# Changing a minibinder against a mycobacterial antitoxin protein

The target is an antitoxin Xre/MbcA/ParS toxin-binding domain-containing protein from Mycobacteriaceae, possibly just one domain of it.

Target sequence: MLGSFDEAVGPFYDADGVARRMRLTTQTVRRRAQSHRLLACPTAEGRLVFPVFQFNPDGTAVAGLEHVLTALASGTQDRWQVALWLSTPNDQFNGRTPCDALKAGASVAVQSVAEQTADRWRH

Its site is mostly helical, with hydrophobic Phe5, Trp80, Leu84, Trp85 and Trp121 among polar residues such as Ser4, Asp78, Thr88 and Arg120.

Starting binder, 68 residues: SLLERRKREFESAAEEFLKNPTEETLEKFKSSSYKLMKQMRKEPGVTAKELLKYFQLYERILFDYSQQ

Predicted structure:
């Protein structure tokens, strides 16, 4: 069943798919998710899914992702909210998504906006 | 339905915040936004377009306030 978040954020790898793509163990993939080096979103069943948008064609994570994930984690514990922000067109990036701006090399700017965003989310 | 109630609560809280921006109205707006997003994630009939509409509105209101 296709949900709104799946449609907006997907497609996804599971942890095994990420491990094969990055040539890592699934244990290492999970540790990287725990340390904000990768974005993992929990399903209702408690399994982790990894949005494909965070990966370069060569299987590496998009440059600057860790700093952005770290910044956003200070504003929310909801990893689906983080995924949605990264995949939503944003006026601060002239209508690009923050993830597309990262891929274009604007990692410092995206990190700065992520920090401001996290601050606005905090209460 | 619960979804429709959450939408009304979000819209009302947004209106109250925009009319009278205080710490209390801001926190009510944020809380209503989080509750609406959680409900939308559970609802099988919500489209990505509808989700993005509410998320972008939430982001725009917070951004505009931060620029004051």
């Amino acid at each position: 069943m296709l949900g709104s978040f799946d449609e907006a954020v997907g497609p996804f790898y599971d942890a095994d798919g990420v491990a094969r793509r990055m040539r890592l163990t699934t244990q290492t993939v999970r540790r990287r998710a725990q340390s904000h080096r990768l974005l993992a979103c929990p399903t209702a069943e408690g399994r982790l899914v990894f949005p494909v948008f965070q990966f370069n064609p060569d299987g590496t994570a998009v440059a600057g992702l860790e700093h952005v994930l770290t910044a956003l984690a200070s504003g929310t514990q909801d990893r689906w909210q983080v995924a949605l922000w990264l995949s939503t067109p944003n006026d601060q990036f002239n209508g690009r998504t923050p993830c597309d701006a990262l891929k274009a090399g604007a990692s410092v700017a995206v990190q700065s906006v992520a920090e401001q965003t996290a601050d606005r989310w905090r209460h | 339905s619960l979804l429709e109630r959450r939408k009304r609560e979000f819209e009302s809280a947004a209106e109250e915040f925009l009319k009278n921006p205080t710490e209390e109205t801001l926190e009510k707006f944020k809380s209503s936004s989080y509750k609406l997003m959680k409900q939308m994630r559970k609802e099988p009939g919500v489209t990505a377009k509808e989700l993005l509409k509410y998320f972008q509105l939430y982001e725009r209101i917070l951004f505009d306030y931060s620029q004051q």

The binder meets this site with helix 2, helix 3 and the loop between them. Each mutant is built from and compared with the best design so far, called the reference. All structures and binding effects here are computed, not measured.

## S12A+T47S

Binder Ser12, in helix 1, has no lasting target contact, and loop residue Thr47 grazes target Ser4 and Glu7. What do alanine and serine do here?

Result: Predicted affinity increases, and this mutant becomes the reference. Contacts stay the same, so they do not explain the gain. Alanine's preference for helices may contribute, but neither change is tested alone.

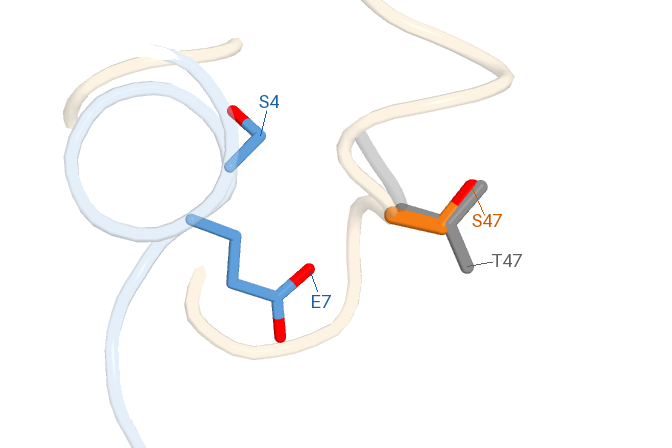
Binder change T47S, with the old side chain gray, the new one orange, and target Ser4 and Glu7 blue. The close-ups each come from a single predicted structure, whose polar contacts are dashed; the text counts only contacts that most of the models share.

## L52V

In helix 3, binder Leu52 rests against target Thr88. How does the shorter valine fare?

Result: The mutant ranks higher and is carried forward. Valine only brushes Thr88, and binder Tyr34 loses its hydrogen bond to the backbone of target Trp121. These losses offer no clear reason for the gain.

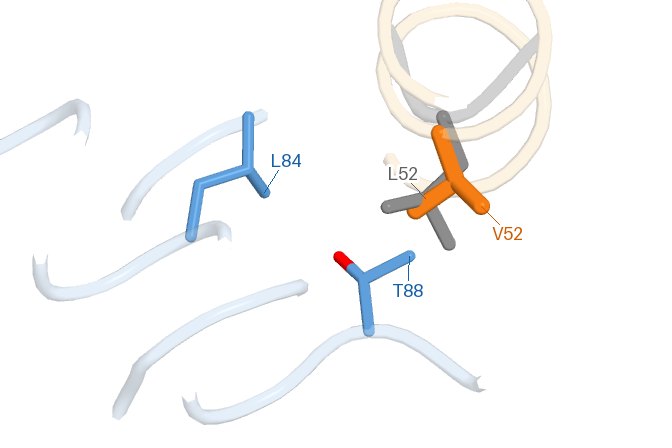
L52V beside target Leu84 and Thr88.

## K7I+M40F+V46A

Binder Lys7, in helix 1, makes no consistent target contact. Binder Met40 (helix 2) and Val46 (loop) hydrogen-bond through their backbones to target Ser4, which Val46 also leans on. What follows from replacing all three?

Result: Predicted binding is stronger, making this the new reference. Binder Phe40 keeps the backbone bond and adds packing against target Phe5, while Ala46 skims Ser4 and Ile7 stays out of contact. Binder Tyr34 regains its bond, and Ala48 loses one to target Glu7. The aromatic pairing plausibly helps, though its share is not isolated.

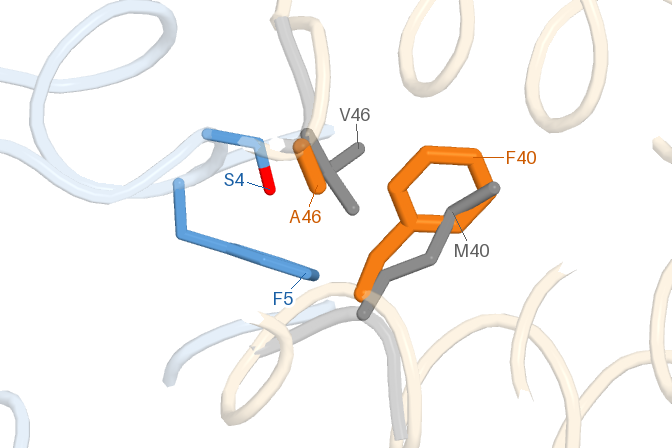
M40F and V46A with target Ser4 and Phe5.

## E27D+F40A+S47R

Binder Glu27, in helix 2, grazes target His123. Binder Phe40 engages target Ser4 and Phe5, and Ser47 lightly meets that serine. How does this combination rank?

Result: It ranks far lower, so the reference stays. Binder Ala40 loses the backbone bond and most contact with Phe5, while Asp27 and Arg47 remain marginal. Removing the ring is a likely cause, but the other changes may contribute.

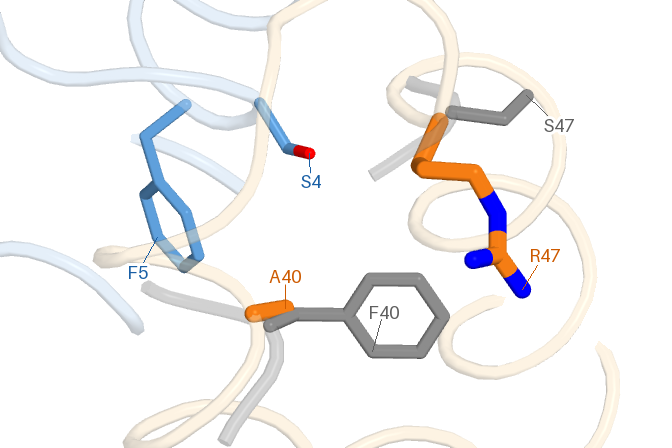
F40A and S47R with target Ser4 and Phe5.

## L51Y

Binder Leu51, in helix 3, nestles against target Ser4, Phe5 and Leu84. What happens with tyrosine?

Result: Predicted affinity decreases sharply, and the change is dropped. Tyrosine keeps those partners and reaches target Ala8, but binder Tyr34 loses its hydrogen bond. The larger, more polar ring may fit this hydrophobic patch poorly and shift the binder.

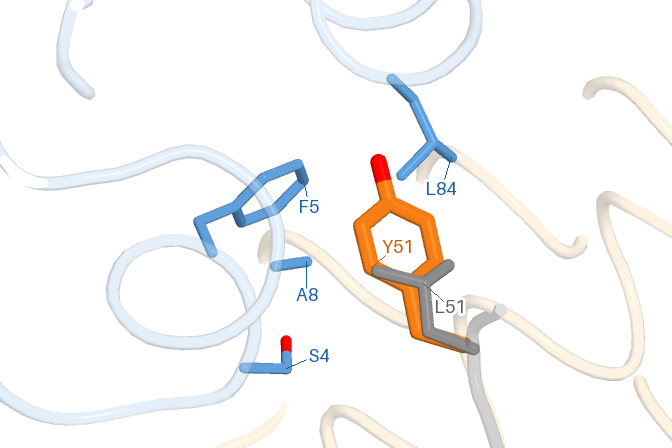
L51Y among target Ser4, Phe5, Ala8 and Leu84.

## L51A+F55W+S66E

Along binder helix 3, Leu51 meets target Ser4, Phe5 and Leu84; Phe55 covers target Leu84, Trp85 and Thr88; and Ser66 touches target Arg120. What comes of redistributing bulk and adding a charge?

Result: Predicted binding is much weaker, and the reference stands. Binder Ala51 retains only Phe5, and Trp55 trades target Trp85 for Gln81 and Trp121. Binder Glu66 forms a salt bridge with Arg120 but approaches the like-charged target Asp119. Disturbed hydrophobic packing probably outweighs the new bridge.

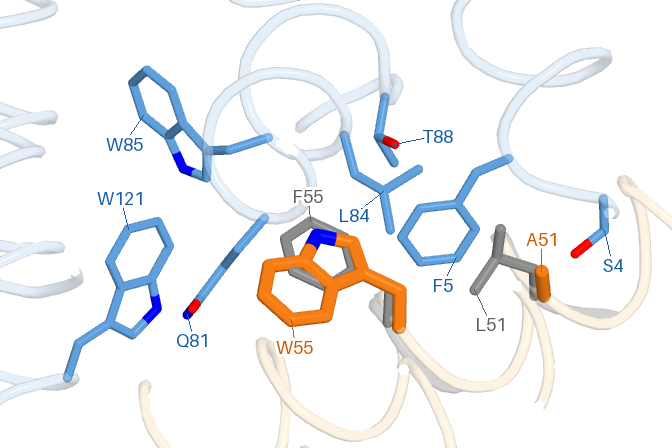
F55W and L51A with target Phe5, Gln81, Leu84, Trp85 and Trp121.

## A48V+L51D+L62W

In binder helix 3, Ala48 lies against target Ser4 and Glu7, Leu51 against the patch around target Phe5, and Leu62 against target Arg120. What do valine, aspartate and tryptophan bring?

Result: This mutant ranks far lower and is set aside. Its placement on the target is too uncertain to read contacts from. Burying aspartate's charge in a hydrophobic patch is one plausible cause.

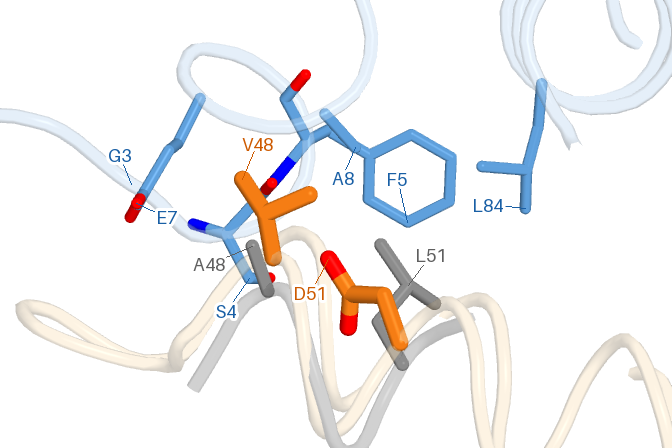
A48V and L51D, laid onto the earlier design's pose, near target Ser4, Phe5, Glu7 and Leu84.

## L62M

Binder Leu62 leans on target Arg120. Does flexible methionine alter the prediction?

Result: Predicted affinity is essentially unchanged, and leucine stays. Methionine hardly reaches Arg120, and binder Tyr58 and Glu59 stop packing against target Trp121, suggesting some leeway in these contacts.

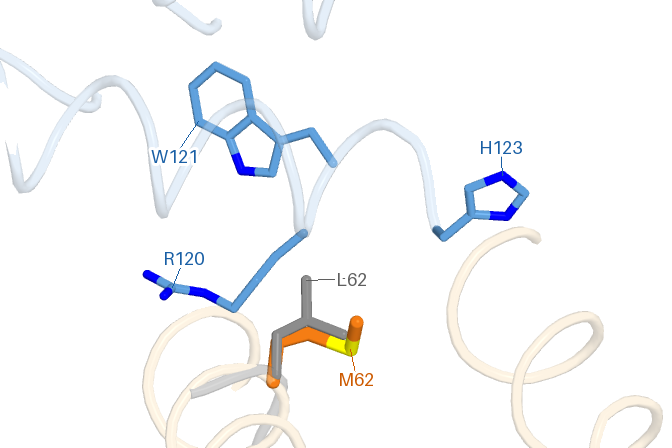
L62M near target Arg120, Trp121 and His123.

## R41V+Q56M+F63N

Binder Arg41, in helix 2, forms a salt bridge with target Asp78 and lies against Phe5 and Trp80. In binder helix 3, Gln56 touches target Thr88 and hydrogen-bonds to the backbone of target Pro89, while Phe63 contacts target Gln92 and Arg120. What does swapping polar and nonpolar character do?

Result: The changes are predicted to destabilize the complex greatly and are not kept. The salt bridge and the Trp80, Pro89 and Gln92 contacts disappear. A new hydrogen bond from binder Asn63 to Arg120 apparently cannot compensate.

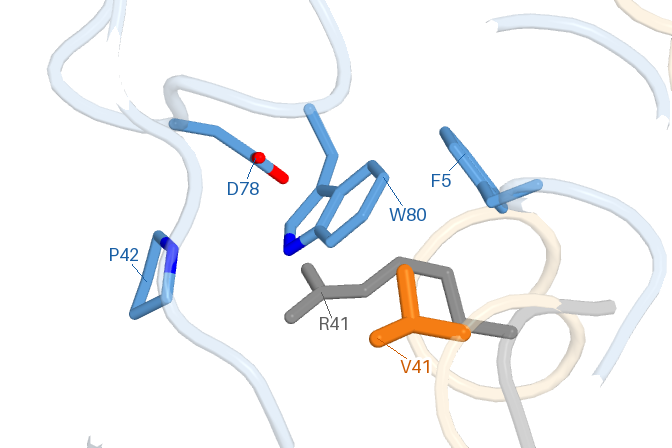
R41V with target Phe5, Asp78 and Trp80.

## F40M+L51I+F55V

Binder Phe40, Leu51 and Phe55 together cover target Ser4, Phe5, Leu84, Trp85 and Thr88. How do other hydrophobic side chains compare?

Result: Predicted binding is far weaker, leaving the reference in place. Binder Met40 lacks the bond to Ser4, Val55 misses Trp85, and Ile51 keeps leucine's partners. Shape seems to matter here as well as hydrophobicity.

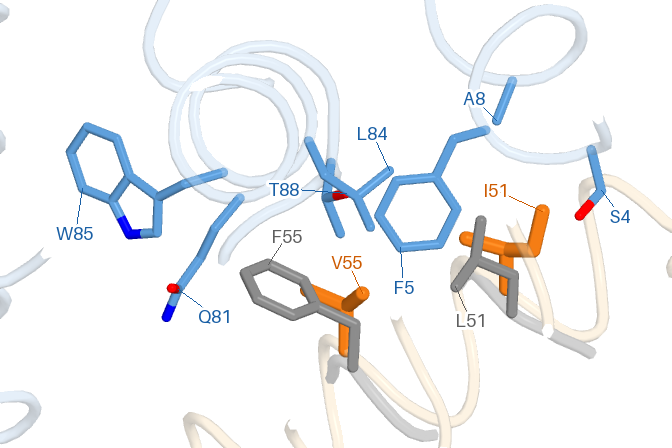
L51I and F55V with target Phe5, Leu84, Trp85 and Thr88.

## E59W

Binder Glu59, in helix 3, hydrogen-bonds to target Trp121 and rests against it. What does a large aromatic do there?

Result: Predicted affinity decreases steeply, so glutamate stays. Tryptophan bonds to target Asn90 and contacts Gln92, Val113, Thr117 and Arg120, but leaves Trp121. Broader contact appears a poor substitute for that specific polar pairing.

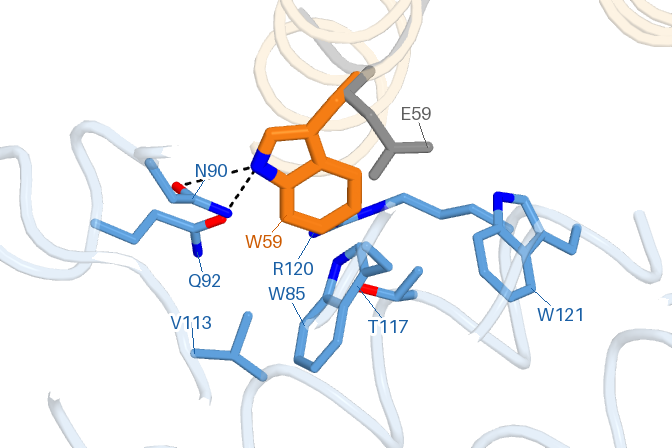
E59W among target Asn90, Gln92, Val113, Thr117, Arg120 and Trp121.

## F55Y+L62F

Binder Phe55 sits on target Leu84, Trp85 and Thr88, and binder Leu62 on target Arg120. What if one gains a hydroxyl and the other a ring?

Result: The pair ranks much lower and is discarded. Both keep their partners, but binder Lys30 and Tyr34 lose hydrogen bonds to the target backbone at Arg120 and Trp121. The added bulk may displace helix 2.

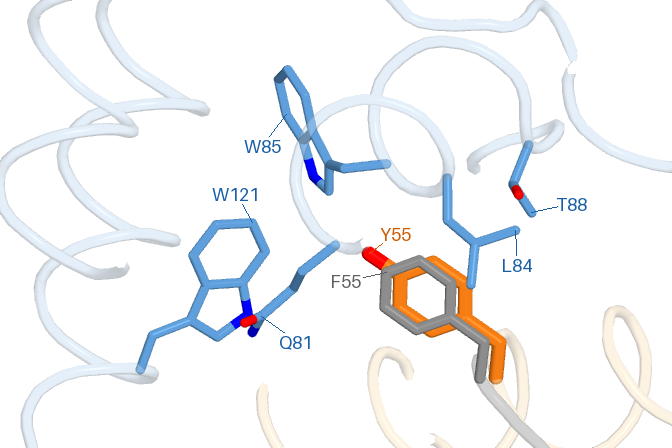
F55Y beside target Leu84, Trp85 and Thr88.

## L51I+L62R

Binder Leu51 contacts target Ser4, Phe5 and Leu84, while binder Leu62 meets target Arg120. How do an isomer and a positive charge fare?

Result: Predicted binding is much weaker, and neither change is retained. Isoleucine keeps the same partners and arginine bonds to the Arg120 backbone, yet binder Lys30 and Tyr34 again lose their bonds. Altered branching or repulsion between the arginines could be responsible.

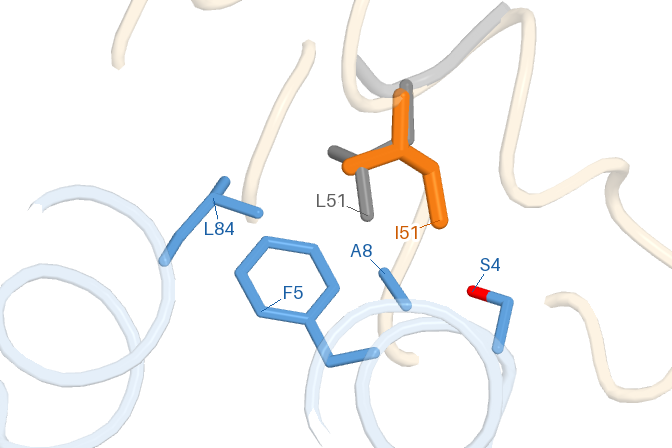
L51I with target Ser4, Phe5, Ala8 and Leu84.

## P44A+G45A+S47F

In the binder's loop, Pro44 and Gly45 graze target Met1, and Ser47 grazes target Ser4. What is the effect of replacing them?

Result: The mutant ranks far below the reference and is dropped. No reliable bound arrangement emerges. Proline and glycine have unusual backbone preferences and may shape the turn between the helices, though the new phenylalanine could also interfere.

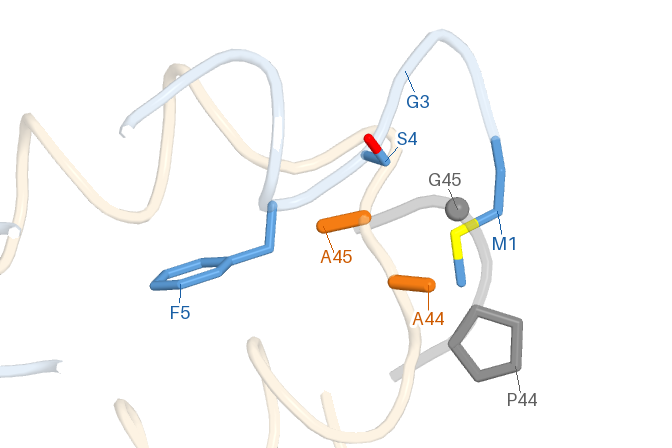
G45A and P44A near target Met1, Gly3, Ser4 and Phe5.

## K30N+R41N+F63W

Binder Lys30, in helix 2, bonds to the backbone of target Arg120. Binder Arg41 engages target Phe5, Asp78 and Trp80, and binder Phe63 meets target Gln92 and Arg120. What do two asparagines and a tryptophan do?

Result: Predicted affinity decreases, and the reference holds. Binder Asn30 adds a bond to the backbone of target His123, and Trp63 bonds to target Gln92. Binder Asn41, however, loses Asp78 and Trp80, which may outweigh those additions.

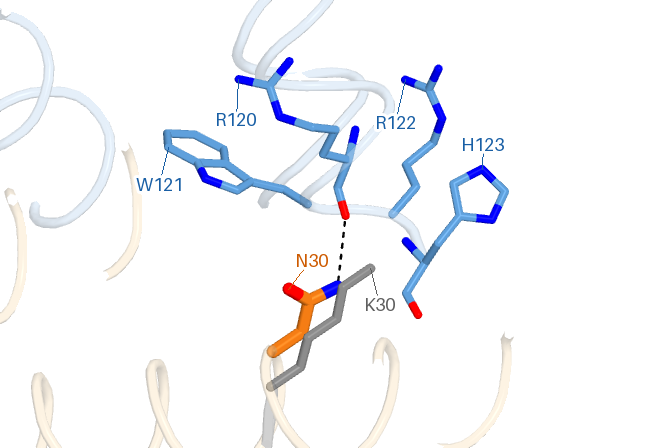
K30N beside target Arg120, Trp121, Arg122 and His123.

## E59Q

Binder Glu59 both touches and hydrogen-bonds to target Trp121. How does its neutral counterpart compare?

Result: Glutamine is predicted to destabilize the complex and is not adopted. The hydrogen bond survives without the packing. Since L62M loses that packing at no evident cost, the missing negative charge may matter more.

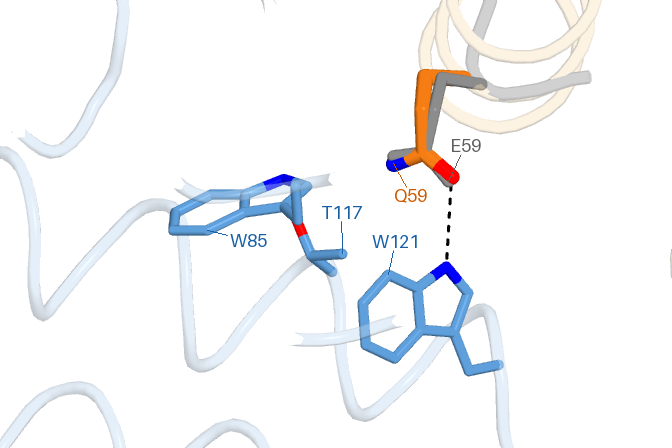
E59Q with target Trp85, Thr117 and Trp121.

## F55V

Binder Phe55 spans target Leu84, Trp85 and Thr88. What does valine do on its own?

Result: Predicted binding is weaker, so phenylalanine remains. Valine reaches only Thr88, probably leaving the hydrophobic surface less well covered.

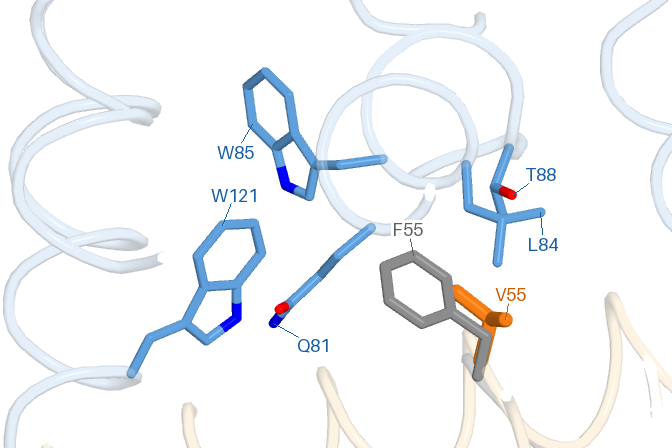
F55V beside target Leu84, Trp85 and Thr88.

## The final design

The best design carries K7I+S12A+M40F+V46A+T47S+L52V. It ranks far higher than the start, and its interface is predicted with confidence.

Final sequence: SLLERRIREFEAAAEEFLKNPTEETLEKFKSSSYKLMKQFRKEPGASAKELVKYFQLYERILFDYSQQ

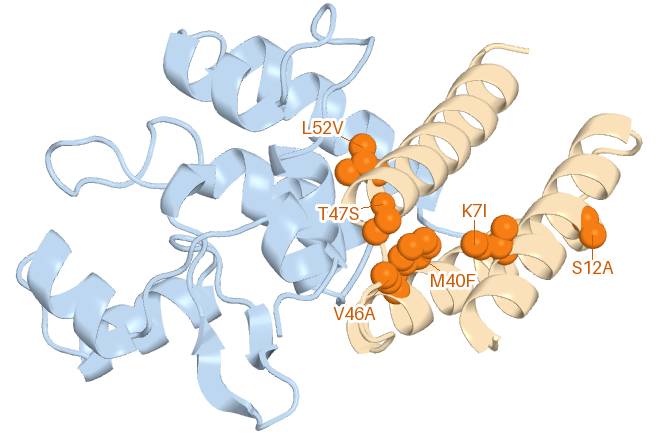
The final complex, with the target pale blue, the binder pale orange and side chains that differ from the start as orange spheres.

## What this target wants from a binder

The predictions favor a closely fitted hydrophobic center: binder Leu51 against target Phe5 and Leu84, binder Phe55 across target Leu84, Trp85 and Thr88, and probably binder Phe40 beside target Phe5. Every mutant replacing one of these ranks lower, although only L51Y and F55V are tested alone.

Around that center, they favor specific polar partners: binder Arg41 for target Asp78, and binder Glu59 for target Trp121. Binder Lys30, Tyr34 and Gln56 supply hydrogen bonds to the target backbone. Valine is preferred to leucine at binder position 52, and position 62 accepts leucine or methionine.

The predictions argue against charge or altered bulk in the center, against giving up the Asp78 salt bridge, and tentatively against replacing the loop's proline and glycine. A side chain that touches more of this target does not necessarily improve predicted binding.